Engineer: The target is a Burkholderiales transcriptional regulator: MNEHPVEKAAALLGGYKALADRLGVSKSAVHQWKAEGRQVPPEHCPEIERLTLGAVRCEELNDKVDWAFVRRAGGQIPPCDEESVGGVPSPPK

The starting binder is a nanobody: QVQLQESGGGLVQAGGSLRLSCAASGNPVENLNTGWYRQAPGKEREFVAAIFSNGATSYADSVKGRFTISRDNAKNTVYLQMNSLKPEDTAVYYCASDAGRYWGQGTQVTVSS

Predicted starting complex, target first:
Amino acid sequence: MNEHPVEKAAALLGGYKALADRLGVSKSAVHQWKAEGRQVPPEHCPEIERLTLGAVRCEELNDKVDWAFVRRAGGQIPPCDEESVGGVPSPPK
Amino acid sequence: QVQLQESGGGLVQAGGSLRLSCAASGNPVENLNTGWYRQAPGKEREFVAAIFSNGATSYADSVKGRFTISRDNAKNTVYLQMNSLKPEDTAVYYCASDAGRYWGQGTQVTVSS
Repeated sequence: MNEHPVEKAAALLGGYKALADRLGVSKSAVHQWKAEGRQVPPEHCPEIERLTLGAVRCEELNDKVDWAFVRRAGGQIPPCDEESVGGVPSPPK
Repeated sequence: QVQLQESGGGLVQAGGSLRLSCAASGNPVENLNTGWYRQAPGKEREFVAAIFSNGATSYADSVKGRFTISRDNAKNTVYLQMNSLKPEDTAVYYCASDAGRYWGQGTQVTVSS
């Protein structure tokens, strides 16, 4: 019953083309991330989480990265959570 | 430069209902992706629900079937209808938009048993 997290992200953001355009990749690449044995590349996961307001999380998109460490470290890899839940950036000063 | 202001929080008995409002200014709410988050004392802020400009919605599993997010474009406001409230729902609730660029001040919801 659970849909693929890429499919969920696309539906929330207005379709596969809309998601692909926001990420700067082809629609075909986004579809291919759903294939058996494939996952969203780590560099795209934080942006998907941010765009979906945390409805789709990095951990759902890619299980090869220690996202708990990335969230604590705060910046060596693009953070899924820039000091807030769901990849929402901290308010500017 | 969007400003968000939450309201509608308060004290309610378990099983009760509240409706939170997130009034936006500076941009039409129908052009925003708006989310509700909550933070209980000593816990990390967690996602509750979101409504996207295309009308799509998403909910955390812990609130599905009990909470409903909606918006009223004429009032430029996003609502979170919270039914069947539980003590575990006690938290400060925040709205945020534009991928977290804009945040409200928070509104306290306290559910007594």

Where does it sit?

Analyst: Every structure and outcome here is computed, and none is measured. With each chain numbered sequentially, the site spans the target's helical A11–L13 and R50–T52, the adjoining loop residues G14 and L53–A55, and P89 and P91 farther along. It offers leucine side chains for hydrophobic contact and backbone groups for hydrogen bonds.

Engineer: What about F52Y+A99G in the binder?

Analyst: F52 rests against target L12, L13, T52 and L53, and A99 against target R50. The candidate comes out behind in the prediction. Its placement is too uncertain to read contacts from, and neither mutation can be blamed alone.

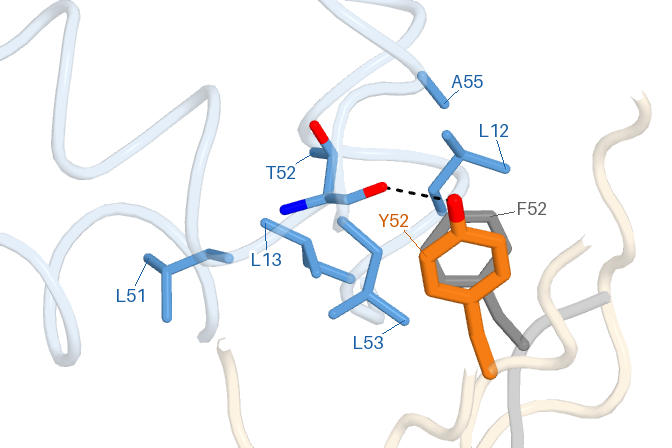
F52Y near target L12, L13, T52 and L53, with the old side chain gray, the new one orange and target residues blue. Here and below, any dashes link polar atoms that lie close in one sampled model; the text follows the consensus of the predictions, so the two can differ.

Engineer: And F52Y+A99F+G100Y?

Analyst: This changes the same two residues plus G100, which grazes target P89. The predicted effect is negative. Y52 hydrogen-bonds to the target's T52 backbone but loses L13. F99 reaches target R22, R50 and L51, while Y100 meets R50 and L53 and bonds to the L53 and G54 backbone. These gains may not repay disturbing the fit at binder position 52, though that cause isn't isolated.

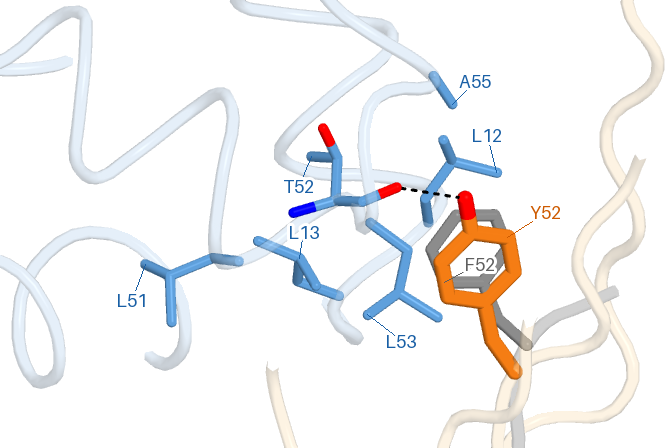
F52Y beside target L12, L13, T52 and L53.

Engineer: What does N54T do?

Analyst: N54 hydrogen-bonds to the backbone of target A11, and replacing it with threonine is expected to hurt. T54 only brushes target L12. The binder shifts, its Y37 and W103 losing target V88 and P91 respectively, so the bond may help position it.

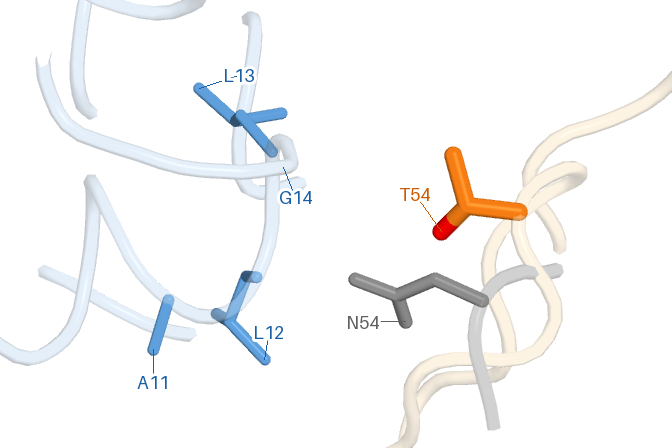
N54T beside target A11–G14.

Engineer: And N54L?

Analyst: It replaces the same partner of target A11, and is predicted to destabilize the complex. Leucine merely skims target L13 and G14. Although close to asparagine in size, its side chain cannot hydrogen-bond, which probably matters here.

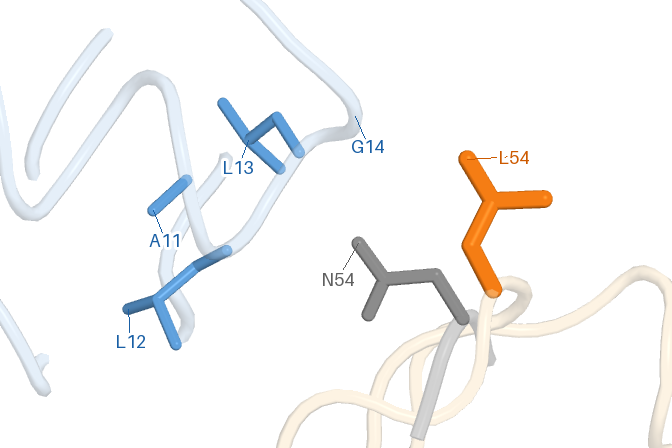
N54L beside target A11–G14.

Engineer: How about F52P+T57A?

Analyst: F52 lies among the target's leucines, while T57 grazes target L12. This candidate comes out far behind, with no reliable placement predicted. Proline removes the aromatic ring and restricts the backbone, a plausible cause, although T57A may contribute.

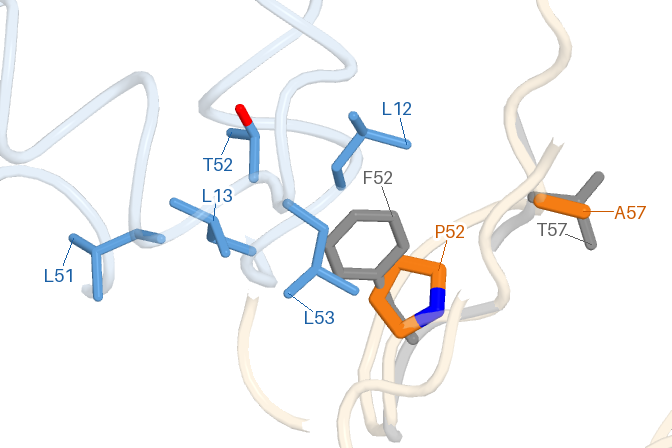
F52P+T57A laid onto the earlier pose, near target L12, L13 and L53.

Engineer: What happens with T34F+N54E?

Analyst: T34 lightly contacts target L53, and N54 bonds to target A11. The pair is expected to hurt. F34 gains no real hold on L53, and E54 only brushes target L12 and L13. Glutamate lacks asparagine's hydrogen-bond donor, which may be the cost.

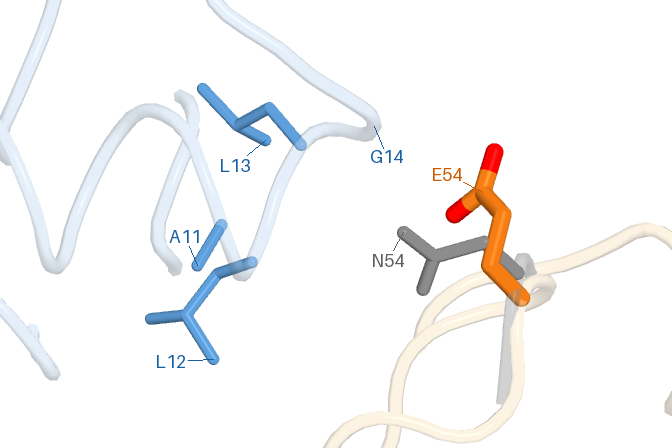
N54E beside target A11–G14.

Engineer: And T57N+S58A+R101Y?

Analyst: T57 grazes target L12, S58 rests against it, and R101 skims target P92. The candidate comes out ahead in the prediction and becomes the running best. N57 and A58 keep similar contacts, while Y101 has no steady partner. The binder shifts, and its N54 now bonds to the backbone of target L12 instead of A11. Alanine may suit a leucine neighbor better than polar serine does, but the credit can't be divided.

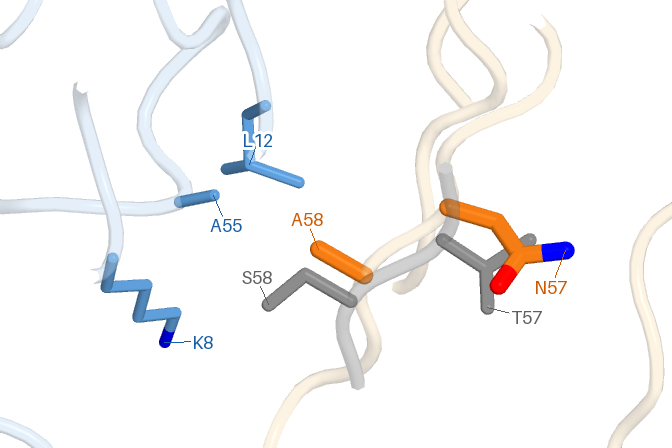
S58A and T57N near target K8, L12 and A55.

Engineer: From there, what about N33L+N54S+A58P?

Analyst: N33 lies against target L53, while N54 and A58 both engage target L12. The predicted effect is strongly negative, and no dependable pose emerges. Serine may be too short for the backbone bond, or proline may distort the binder's strand.

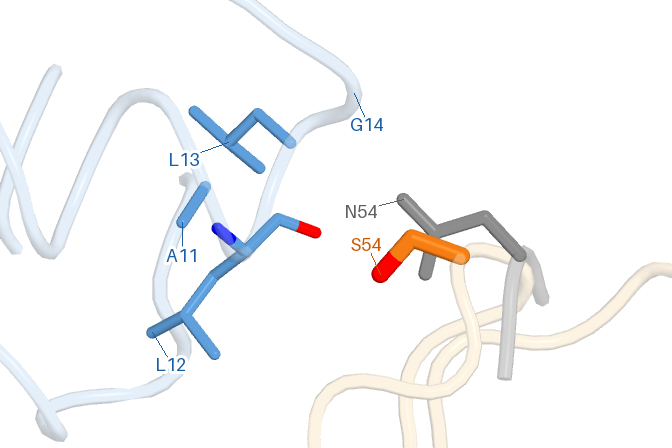
N54S laid onto the earlier pose, beside target A11–G14.

Engineer: How does G35A+D98G fare?

Analyst: Both old residues just reach target L53. Changing them is predicted to destabilize the complex. A35 settles against L53, but G98 has no steady contact, binder N33 loses L53, and F52 loses target L13. The added methyl may displace its neighbors, or glycine may loosen CDR3.

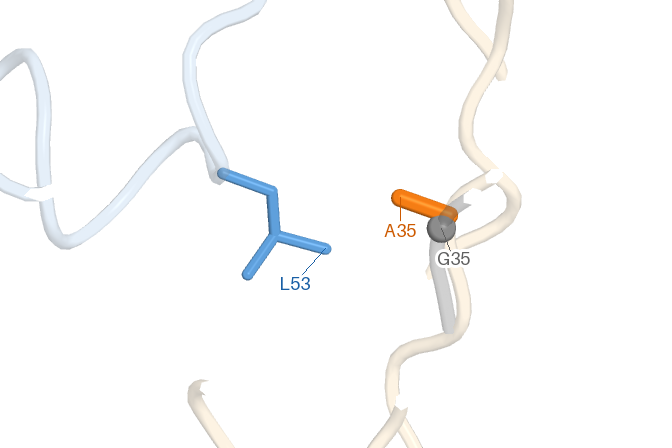
G35A beside target L53.

Engineer: And N33D+G100L?

Analyst: N33 contacts target L53, and G100 now has no steady partner. The predicted effect is positive, making this the running best. In a shifted pose, D33 retains L53 and L100 joins it there. Extra hydrophobic cover for that leucine is a likely reason, though aspartate may also contribute.

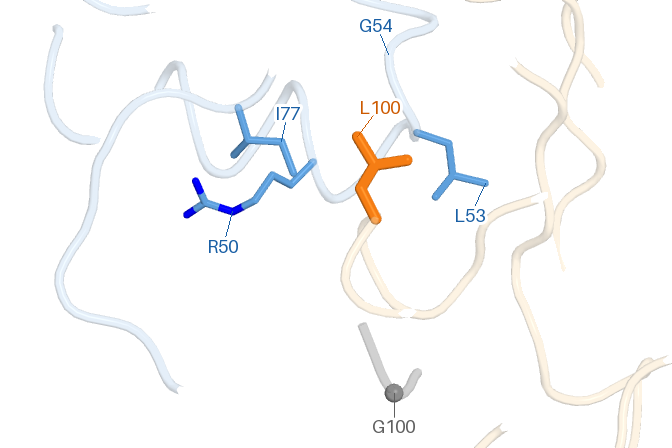
G100L near target R50, L53 and G54, with the old binder laid onto the new pose.

Engineer: What about F52L+A99S+L100Y?

Analyst: F52 spans target L12, L13, T52 and L53; A99 meets target R50 and L51; L100 covers L53. Together these mutations are expected to hurt badly. L52 keeps only L12, S99 hardly reaches R50, and Y100 has no lasting contact. The loss probably reflects thinner packing at all three positions.

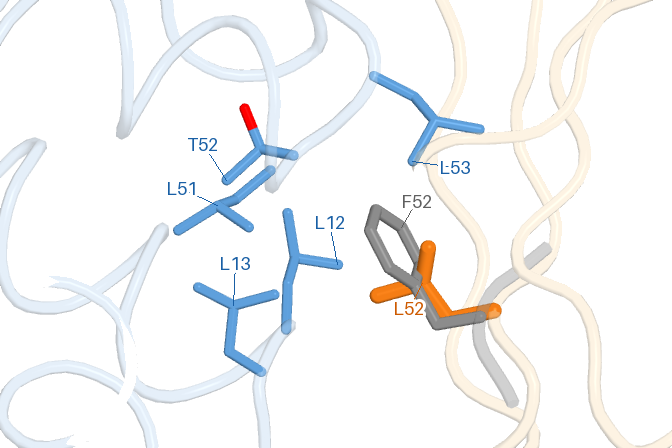
F52L near target L12, L13, T52 and L53.

Engineer: And G35S+Y102D?

Analyst: G35 grazes target L53, while Y102 has no steady contact. This one comes out behind in the prediction. S35 rests against L53, and D102 stays unengaged. Binder A99 gains a backbone hydrogen bond to target R50, which Y101 also contacts. Those gains don't explain the result.

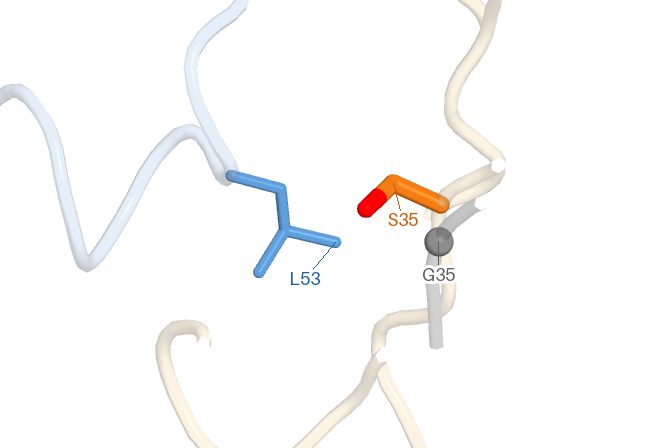
G35S beside target L53.

Engineer: What does A50Y do?

Analyst: Binder A50 sits against target L53. Tyrosine there is predicted to destabilize the complex greatly, leaving no trustworthy pose. Its ring probably cannot fit where a methyl group meets that leucine.

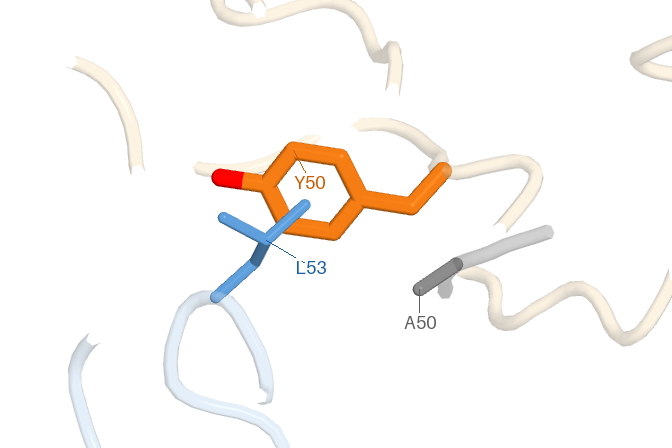
A50Y beside target L53.

Engineer: How about Y101R?

Analyst: Y101 has no steady target contact. Restoring the original arginine is expected to help, and this becomes the running best. The pose shifts, but R101 has no steady partner either, so the contacts leave the gain unexplained.

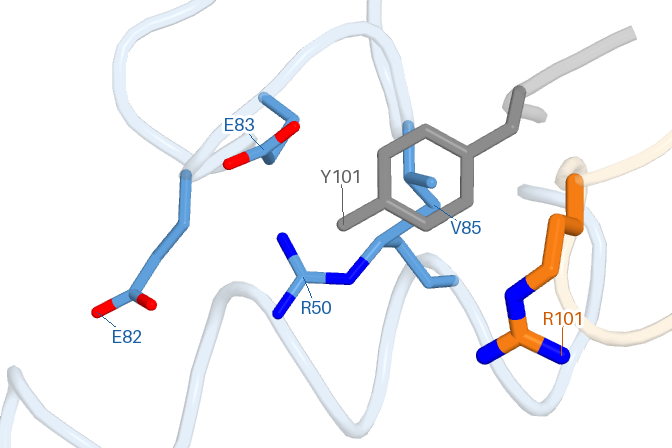
Y101R with target R50, E82, E83 and V85.

Engineer: And D33F+N54W?

Analyst: D33 touches target L53, and N54 bonds to the backbone of target L12. The candidate falls far behind in the prediction and cannot be placed reliably. Two bulky rings may crowd the interface, besides removing asparagine's bond.

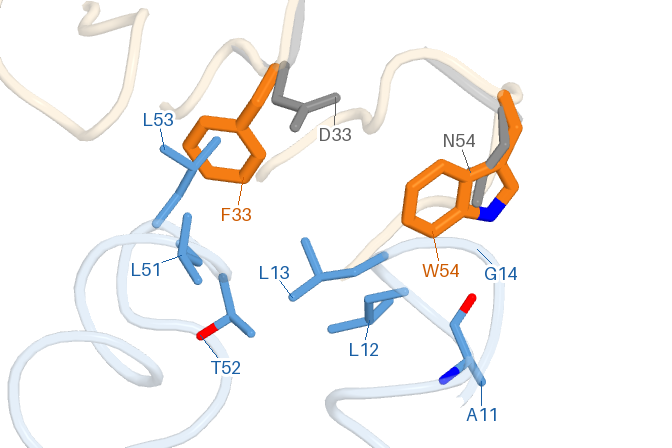
D33F+N54W laid onto the earlier pose, near target A11–G14 and L51–L53.

Engineer: What about F52H?

Analyst: F52 bridges target L12, L13, T52 and L53. The predicted effect is strongly negative. The binder shifts, and H52 keeps L12 and T52 but loses L13 and L53. A smaller, more polar ring seems poorly suited to these leucines.

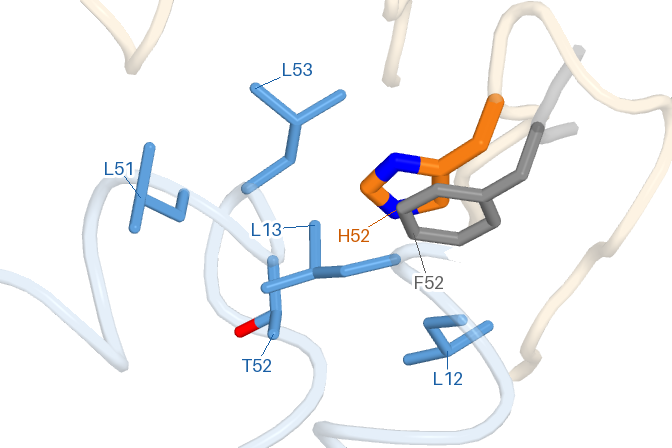
F52H near target L12, L13, T52 and L53.

Engineer: Which design is best overall?

Analyst: The one carrying N33D+T57N+S58A+G100L: QVQLQESGGGLVQAGGSLRLSCAASGNPVENLDTGWYRQAPGKEREFVAAIFSNGANAYADSVKGRFTISRDNAKNTVYLQMNSLKPEDTAVYYCASDALRYWGQGTQVTVSS

It comes out far ahead of the start in the prediction, with moderate confidence in its interface.

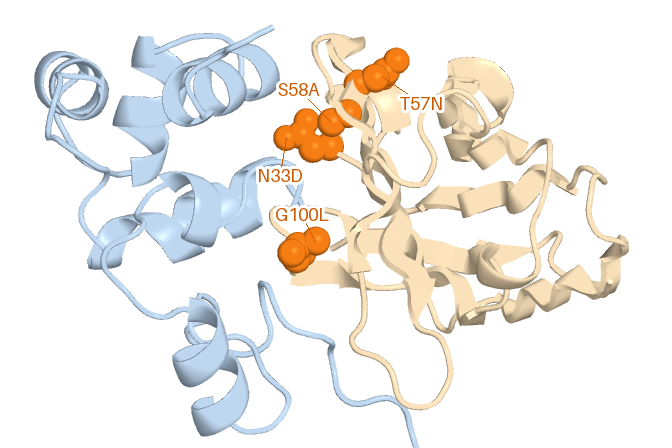
The final complex, with the target pale blue, the binder pale orange and side chains that differ from the start as orange spheres.

Engineer: So what does this target want from a binder?

Analyst: The predictions favor snug, largely hydrophobic cover for target L53, supplied by binder D33, Y37, F47, A50, F52 and L100, with Y37 also bonding to its backbone. Phenylalanine at binder position 52 links that patch to target L12 and L13, and every candidate replacing it falls behind.

They also favor asparagine at binder position 54 for a backbone hydrogen bond, small A56 and A58 against target L12, and A99 against target R50 and L51. Support for D33, N57, A58 and L100 comes only from combined mutations. At binder position 101, arginine is preferred to tyrosine without a clear structural reason.

The predictions argue against bulk at binder position 50, a smaller or more polar side chain at 52, and losing the amide at 54. More tentatively, they disfavor proline at 52 or 58 and enlarging G35. Extra contacts alone don't ensure better predicted binding.